# Antibody Fv variants against a bacterial DUF5615 domain-containing protein

The binder covered a largely basic surface of a bacterial DUF5615 domain-containing protein, made up of a short helix, neighbouring helical turns and the loops beside them. All structures and binding effects described here were predicted by computer, and none was measured at the bench.

Target sequence: MKVLLDECVPRKFAALLPGHSVTTVVQAGWKGIANGELLKTASENFDVFISVDRNISFQLNVYAVPVAIIVIHSLSTRLKDIQKFAPAVLKILEQPLTKNFYHVGD

Starting Fv sequence: VH: EVQLVESGGGLVQPGGSLRLSCAASGFTFSKYDMHWVRQAPGKGLEWVSAINSDGDFTYYADSVKGRFTISRDNSKNTLYLQMNSLRAEDTAVYYCARLFSISNGIITYDAVWGQGTLVTVSS VL: DIQMTQSPSSLSASVGDRVTITCQASQDIDEDVNWYQQKPGKAPKLLIYDSTKLQTGVPSRFSGSGSGTDFTFTISSLQPEDIATYYCQQDHSEKFTFGQGTKVEIK

A model of the two together, with the target as the first chain:
């Protein structure tokens, strides 16, 4: 799948997603863009967006979700603290996805 | 044997242009991000620019942005740096480097540097 | 951009001494710090990656530690061949940055 990593996801998390084409928000030139605008733009070229922002579902309650979104729930967003969730993220990526939220973590 | 060989350095006047080349061998060039790093005489290392493995994304230090253009030709295993509007402070040894890279879910931490090519900007 | 502040700028020590060099990042960069050795007229050589991991073929007297913003590079027993300038470098972002360098000399 074509995966977009949110700005706050450690870019080295991409190495834990073998078999997928992973791009960061910074690589795409979309640093600092608000979530609504970001997700609309992402839906044109990406299958899934991965974020650590637990509030993203509340921010999008009034709008249709334009792309599948995986939210990693962790107190720390450092690679060493979220890398344990990579198997669960891979499992989600290997199934048919709908334009909805998928939750991983604590 | 993994090797990087820079060429194209020389003496150039302020405001002039120069194109550096870096020939890569011994590895699959198209799988790796590539970098230019420079070092002014007697000074420390300064990162200059990077380009991702397929060439879609480029990054520049603020000191060179708008004047330098990084590019690559994966069919020729060659990295380039087009340097325009050169200034005296651009005088340095320029290194081609393969540094940290993510490709198809694999992180590469190995570092490979060329020997460097000297650029002198002087009237 | 992420700034890397390295100290000291130079030091002089005897063979066998323990040498410590520090580097501070302007923001939290996890463990995304590398340490390079550069001898005069030569390209830099990677010694330590990911803050603590020793590159293949590098002597075990070299070590690194730290996470977040504060990082340390140590030579446990300085040897004559360790005369060089040492640099920290971050790869946390797509735009890399180097510390200013620390020149190590034998007294």
């Amino acid at each position: 799948m074509k995966v977009l990593l949110d700005e706050c996801v450690p870019r080295k998390f991409a190495a834990l997603l073998p078999g997928h084409s992973v791009t960061t928000v910074v690589q795409a030139g979309w640093k600092g863009i608000a979530n609504g605008e970001l997700l609309k733009t992402a839906s044109e070229n990406f299958d899934v967006f991965i974020s650590v922002d637990r509030n993203i579902s509340f921010q999008l309650n009034v709008y249709a979700v334009p792309v599948a979104i995986i939210v990693i729930h962790s107190l720390s967003t450092r690679l060493k603290d979220i890398q344990k969730f990579a198997p669960a993220v891979l499992k989600i990526l290997e199934q048919p996805l709908t334009k909805n939220f998928y939750h991983v973590g604590d | 044997e993994v090797q990087l060989v820079e060429s194209g350095g020389g003496l150039v006047q302020p405001g002039g242009s120069l194109r550096l080349s870096c020939a890569a061998s011994g590895f699959t060039f198209s799988k790796y991000d590539m970098h230019w790093v420079r070092q002014a005489p007697g000074k420390g290392l300064e990162w200059v620019s990077a380009i991702n493995s397929d060439g879609d994304f480029t990054y520049y230090a603020d000191s060179v942005k708008g004047r330098f253009t990084i590019s690559r030709d994966n069919s020729k295993n060659t990295l380039y740096l087009q340097m325009n509007s050169l200034r005296a402070e651009d005088t340095a040894v320029y290194y081609c480097a393969r540094l940290f890279s993510i490709s198809n879910g694999i992180i590469t931490y190995d570092a490979v540097w060329g020997q460097g090519t000297l650029v002198t900007v002087s009237s | 951009d992420i700034q890397m502040t390295q100290s000291p700028s130079s030091l002089s020590a005897s063979v066998g001494d323990r040498v410590t060099i520090t580097c501070q990042a302007s923001q939290d960069i996890d463990e995304d710090v590398n340490w390079y050795q550069q001898k005069p007229g030569k390209a830099p050589k990677l010694l330590i990656y990911d803050s603590t991991k020793l590159q293949t073929g590098v002597p075990s007297r070299f070590s690194g530690s730290g996470s977040g913003t504060d990082f340390t590079f140590t030579i446990s027993s300085l040897q004559p061949e360790d005369i060089a300038t040492y640099y920290c470098q971050q790869d946390h972002s797509e735009k890399f940055t180097f510390g200013q360098g620390t020149k190590v000399e034998i007294k």

Antibody residues carry the prefix H: (heavy) or L: (light) and are numbered sequentially along each chain; target residues have no prefix. In the starting model, L:D32, L:D50 and L:D91 formed salt bridges with K12, and L:D28 formed one with R78. CDR-H3 lay across R11, K12, A14 and A15, while H:F57 of CDR-H2 rested on Q27. Each variant was built on the running best and compared with it.

## The loops facing R11, K12 and R78

Variant 1, L:H92→Y + L:S93→E, ranked level with the starting design, which remained the running best. In CDR-L3, position 92 hydrogen-bonded to R11 through its main chain, which tyrosine could do as well as histidine. Position 93 only grazed R11 as either serine or glutamate, so the added charge found no salt bridge.

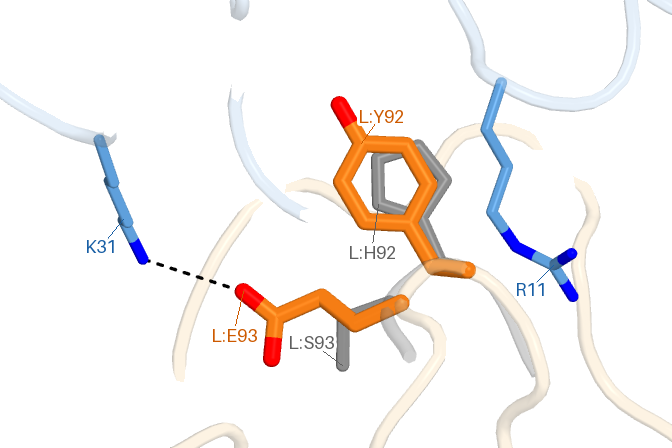
L:H92→Y + L:S93→E near R11 and K31, with old side chains in gray, new ones in orange and target residues in blue. Dashes in these pictures mark polar contacts in a single prediction; some don't hold up in repeat predictions, and the text doesn't count them.

Variant 2, H:I106→L + L:D30→H, scored about the same as the starting design and was not kept. Neither isoleucine nor leucine at H:106, in CDR-H3, made steady contact with the target. In CDR-L1, the histidine lay against R78 as the aspartate had and also reached P10, with no evident net benefit.

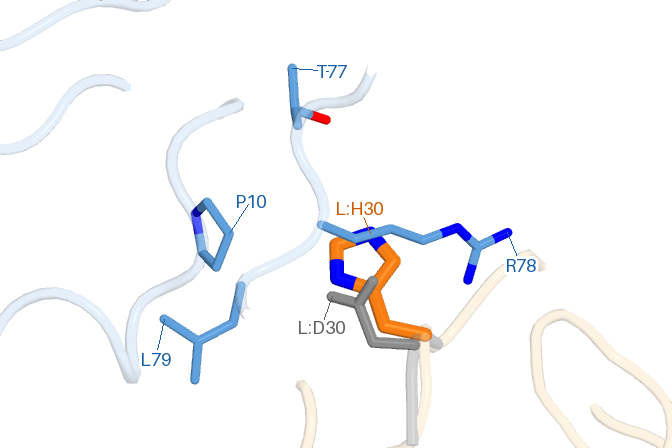
L:D30→H with P10, T77, R78 and L79.

Variant 3, H:F100→M + H:I106→R, scored above the starting design and became the running best. The phenylalanine had covered both R11 and K12, whereas the methionine touched K12 alone, and the new arginine only brushed A15. Elsewhere in CDR-H3, H:I102 now packed against R11 and H:Y109 hydrogen-bonded to K12. A slimmer, flexible residue at H:100 may have let these neighbours settle closer, although the two substitutions were not separated.

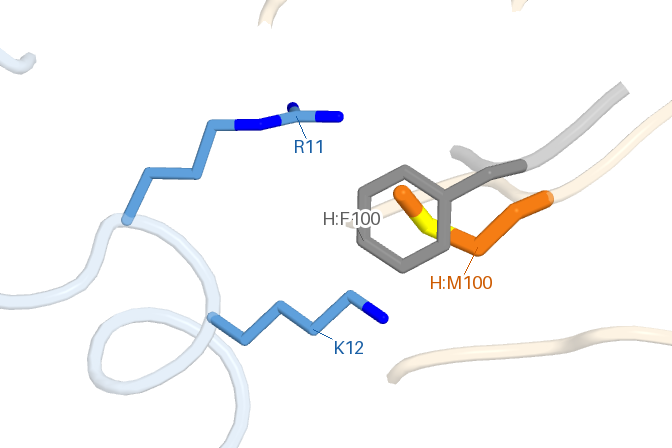
H:F100→M beside R11 and K12.

Variant 4, H:Y59→D + L:D30→E, ranked higher than variant 3 and replaced it as the running best. The CDR-H2 tyrosine had just reached Q27, and the aspartate made no steady contact. L:E30 stayed against R78 and added a hydrogen bond to the L79 backbone, plausibly because glutamate reaches one methylene farther than aspartate. L:E94 also gained a salt bridge with R11, while L:H92 and L:S93 lost main-chain hydrogen bonds to that arginine.

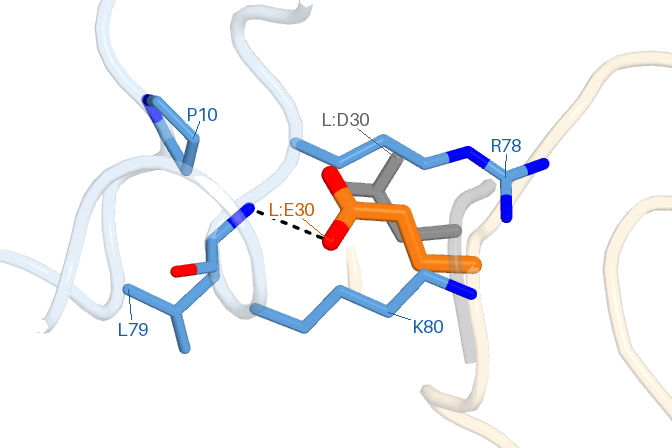
L:D30→E with P10, R78, L79 and K80.

## The Q27 edge and the surface around A15

Variant 5, H:F57→T + H:G105→N, ranked lower than the running best. Threonine still met Q27, but offered much less surface than the aromatic ring. The CDR-H3 glycine had skimmed A14, A15, L17 and P18, whereas asparagine pressed on P18 alone. Glycine permits tight turns and close approach, so adding a side chain may have disturbed the fit of the loop tip.

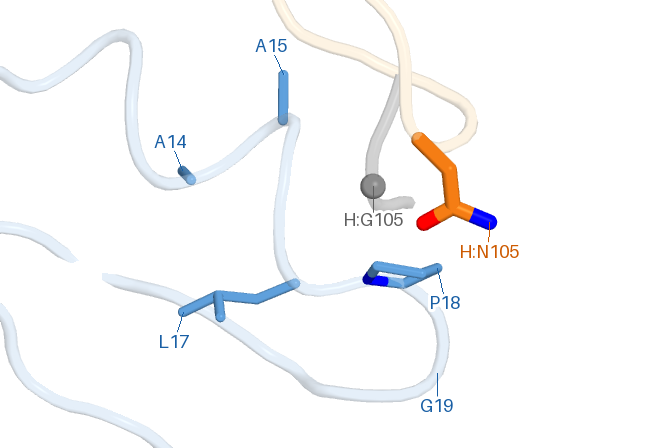
H:G105→N with A14, A15, L17, P18 and G19.

Variant 6, H:A111→D + L:E94→D, scored above variant 4 and was carried forward as the running best. In CDR-L3, the glutamate had lain across R11, V26 and Q27 while forming a salt bridge with R11. The shorter aspartate kept that bridge and traded the packing for a hydrogen bond to Q27, and H:M100 drew back from K12. H:111, at the base of CDR-H3, had no steady contact in either form, though its new charge could have complemented the basic surface from a distance.

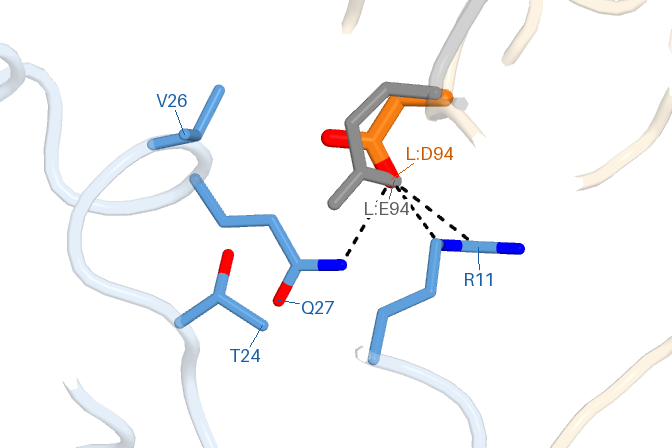
L:E94→D with R11, T24, V26 and Q27.

Variant 7, H:I107→Y + L:D94→E, scored far below the running best. The tyrosine lay against K12 and A15, just as the CDR-H3 isoleucine had. The restored glutamate retained the R11 salt bridge but rested on Q27 without a hydrogen bond. These modest changes did not explain so large a drop. Since earlier running bests had carried L:E94, a poor fit of the bulky ring against the helix was a possible cause.

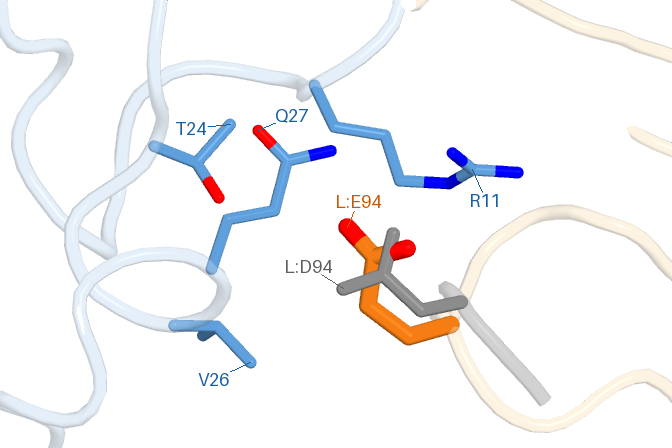
L:D94→E with R11, T24, V26 and Q27.

## K12 and the R78 loop

Variant 8, H:Y109→N + L:D32→Y, ranked much lower than the running best. The binder could not be placed on the target with confidence, so the new contacts were unknown. Both original residues had engaged K12: H:Y109 through a hydrogen bond, and L:D32 of CDR-L1 through packing and a salt bridge. Shortening one partner while swapping the other's charge for a large ring probably disrupted the site holding this lysine.

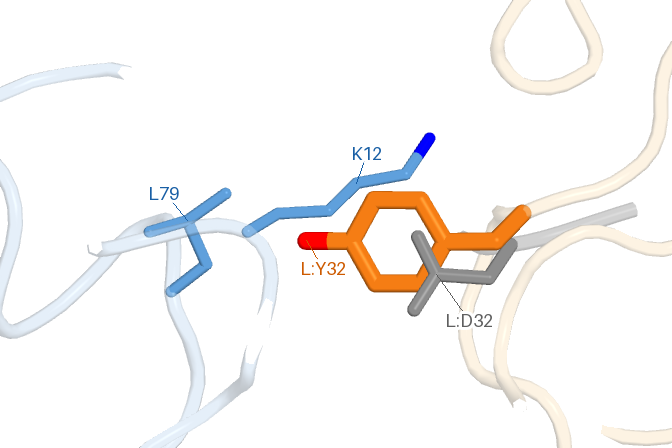
L:D32→Y with K12 and L79.

Variant 9, H:N104→Q + L:E30→W, also scored far below the running best. In CDR-H3, the asparagine had hydrogen-bonded to the G19 backbone, while the longer glutamine found no steady partner. Tryptophan covered P10 and R78 but gave up the hydrogen bond to L79. The L:D28–R78 and L:E31–K80 salt bridges disappeared too, as did a hydrogen bond from framework residue L:S67 to R78. The indole may have been too large for this polar network.

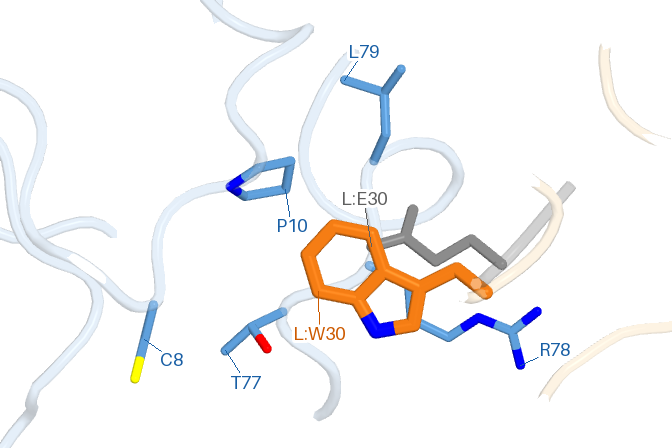
L:E30→W with C8, P10, T77, R78 and L79.

## The rim of the interface

Variant 10, H:F57→L + H:R106→L, ranked lower than the running best. Leucine at H:57 still leaned on Q27, and leucine at H:106 brushed A15 as the arginine had, so the contacts offered no clear explanation. A flat ring may have covered the glutamine better than a branched chain, or the arginine may have suited an exposed position better.

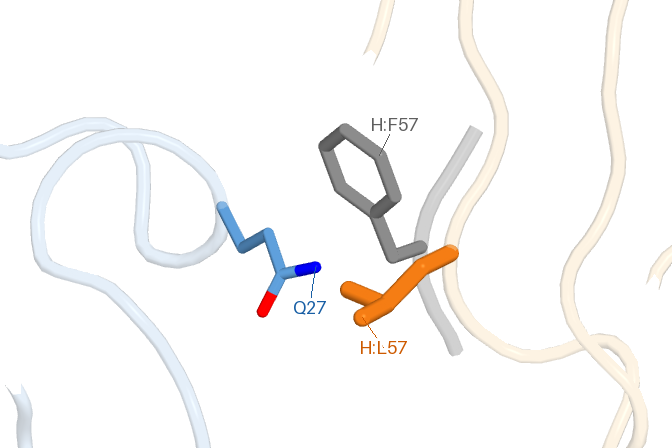
H:F57→L beside Q27.

Variant 11, H:F57→T + H:G105→T, ranked far lower than the running best. H:T57 remained against Q27, while H:T105 grazed only A15 and P18 of the residues that glycine had approached. H:I102 lost A14 and L:D94 lost its hydrogen bond to Q27, although H:M100 regained K12. The drop was larger than in variant 5, consistent with a β-branched residue straining the loop more than asparagine, but the two variants had different parents.

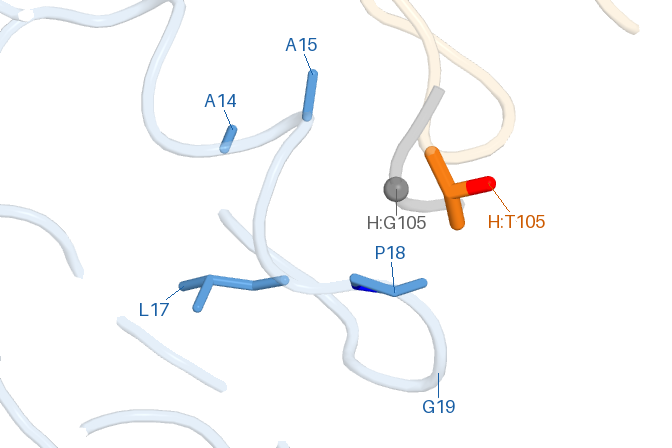
H:G105→T with A14, A15, L17, P18 and G19.

Variant 12, L:E30→W + L:D94→Y, scored below the running best. Tryptophan again lay on P10 and R78 without the L79 hydrogen bond, and L:D28 and L:S67 again lost their bonds to R78. The tyrosine spread over R11, V26 and Q27 and hydrogen-bonded to T24, at the cost of the R11 salt bridge and the Q27 hydrogen bond. H:F57 gained contact with V26, and H:M100 with K12. The added packing apparently did not make up for the lost polar interactions.

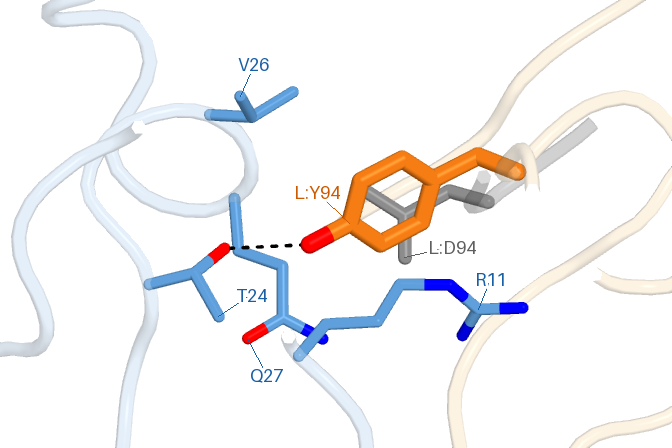
L:D94→Y with R11, T24, V26 and Q27.

Variant 13, H:F57→L + L:S93→N, ranked lower than the running best. Leucine kept the Q27 contact, and asparagine, like serine, only skirted R11. The contacts again explained little, but a second decline with H:L57, this time beside a different substitution, suggested that the phenylalanine ring mattered.

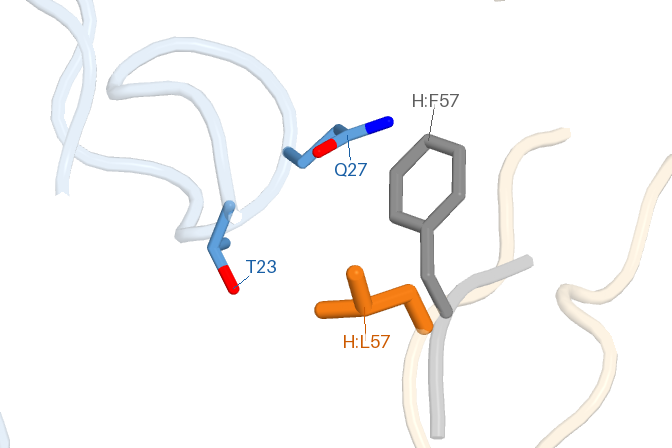
H:F57→L with T23 and Q27.

## The basic residues and their flanks

Variant 14, H:N104→S + L:D91→E, scored below the running best. Serine lost the hydrogen bond to the G19 backbone and made only glancing contact with P18. In CDR-L3, the glutamate preserved the main-chain bond to R11 and the salt bridge with K12, and also packed against that lysine. The missing G19 bond was the visible loss, though a longer acid could also have crowded K12.

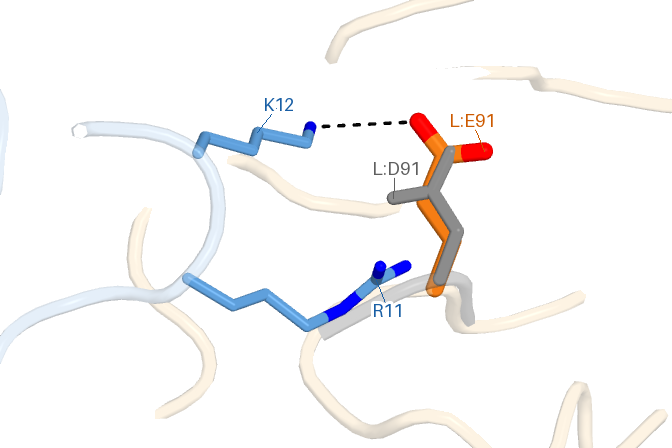
L:D91→E beside R11 and K12.

Variant 15, H:F57→Q + H:M100→Q, ranked much lower than the running best. Where phenylalanine had simply rested on Q27, glutamine both contacted and hydrogen-bonded to T23 and Q27, and L:D94 added packing on Q27. H:Q100 brushed R11 and K12 as methionine had. The contacts did not account for the decline. Polar amides are costly to strip of water, which may have outweighed the new bonds at these formerly nonpolar positions.

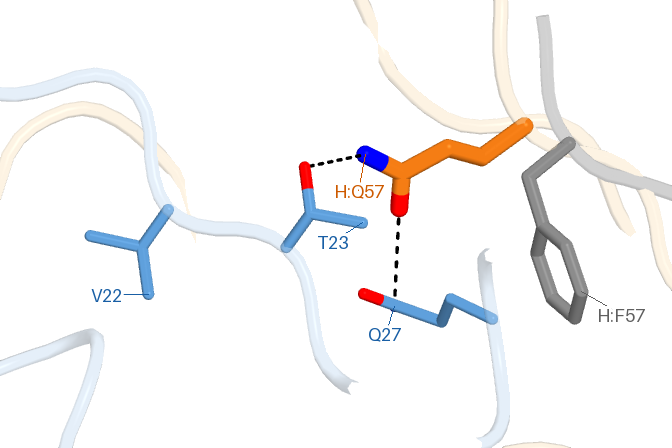
H:F57→Q with V22, T23 and Q27.

Variant 16, H:Y109→P + L:E31→L, scored far below the running best. Neither new residue made steady contact with the target. The tyrosine's hydrogen bond to K12 and the CDR-L1 glutamate's salt bridge with K80 were both lost, along with the bond from L:S67 to R78. Two basic sites thus lost partners at once, and proline may also have distorted CDR-H3.

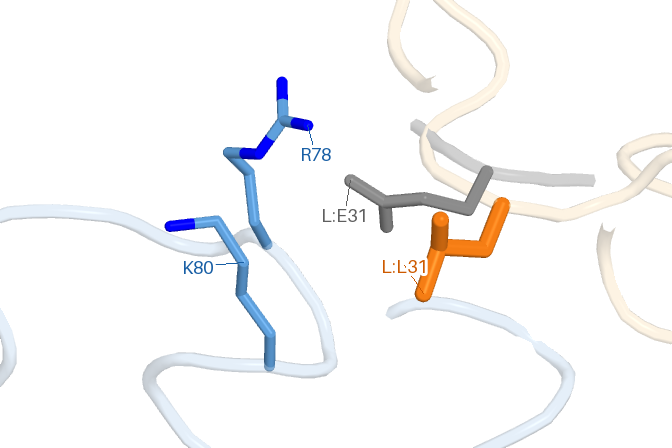
L:E31→L with R78 and K80.

## The interface as a whole

Variant 6 was the best design overall, ranking far higher than the starting design with a confidently predicted interface. It carried H:Y59→D + H:F100→M + H:I106→R + H:A111→D + L:D30→E + L:E94→D.

Final Fv sequence: VH: EVQLVESGGGLVQPGGSLRLSCAASGFTFSKYDMHWVRQAPGKGLEWVSAINSDGDFTDYADSVKGRFTISRDNSKNTLYLQMNSLRAEDTAVYYCARLMSISNGRITYDDVWGQGTLVTVSS VL: DIQMTQSPSSLSASVGDRVTITCQASQDIEEDVNWYQQKPGKAPKLLIYDSTKLQTGVPSRFSGSGSGTDFTFTISSLQPEDIATYYCQQDHSDKFTFGQGTKVEIK

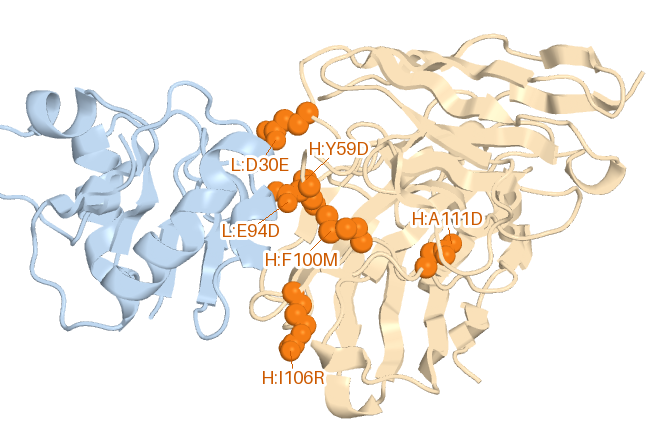
The whole final complex, with the target in pale blue, the binder in pale orange and side chains that differ from the start as orange spheres.

Because substitutions came in pairs, preferences at single positions remained inferences. The predictions favored acidic and hydrogen-bonding partners of suitable length for the target's basic residues. K12 was held by L:D32, L:D50, L:D91 and the hydroxyl-bearing H:Y109, and the short L:D94 linked R11 with Q27. At the R78 loop, L:D28 and L:S67 engaged R78, L:E31 paired with K80, and L:E30 reached the L79 backbone.

On the heavy chain, the predictions favored aliphatic H:I102 and H:I107 against the A15 helix, asparagine at H:104 for the G19 backbone, glycine at H:105, methionine at H:100 and phenylalanine at H:57 over Q27. They argued against large aromatic residues at L:30, L:32, L:94 and H:107, a side chain at H:105, and the loss of partners for K12 or K80. Extra contacts did not by themselves improve predicted binding, particularly when established polar bonds were given up for them.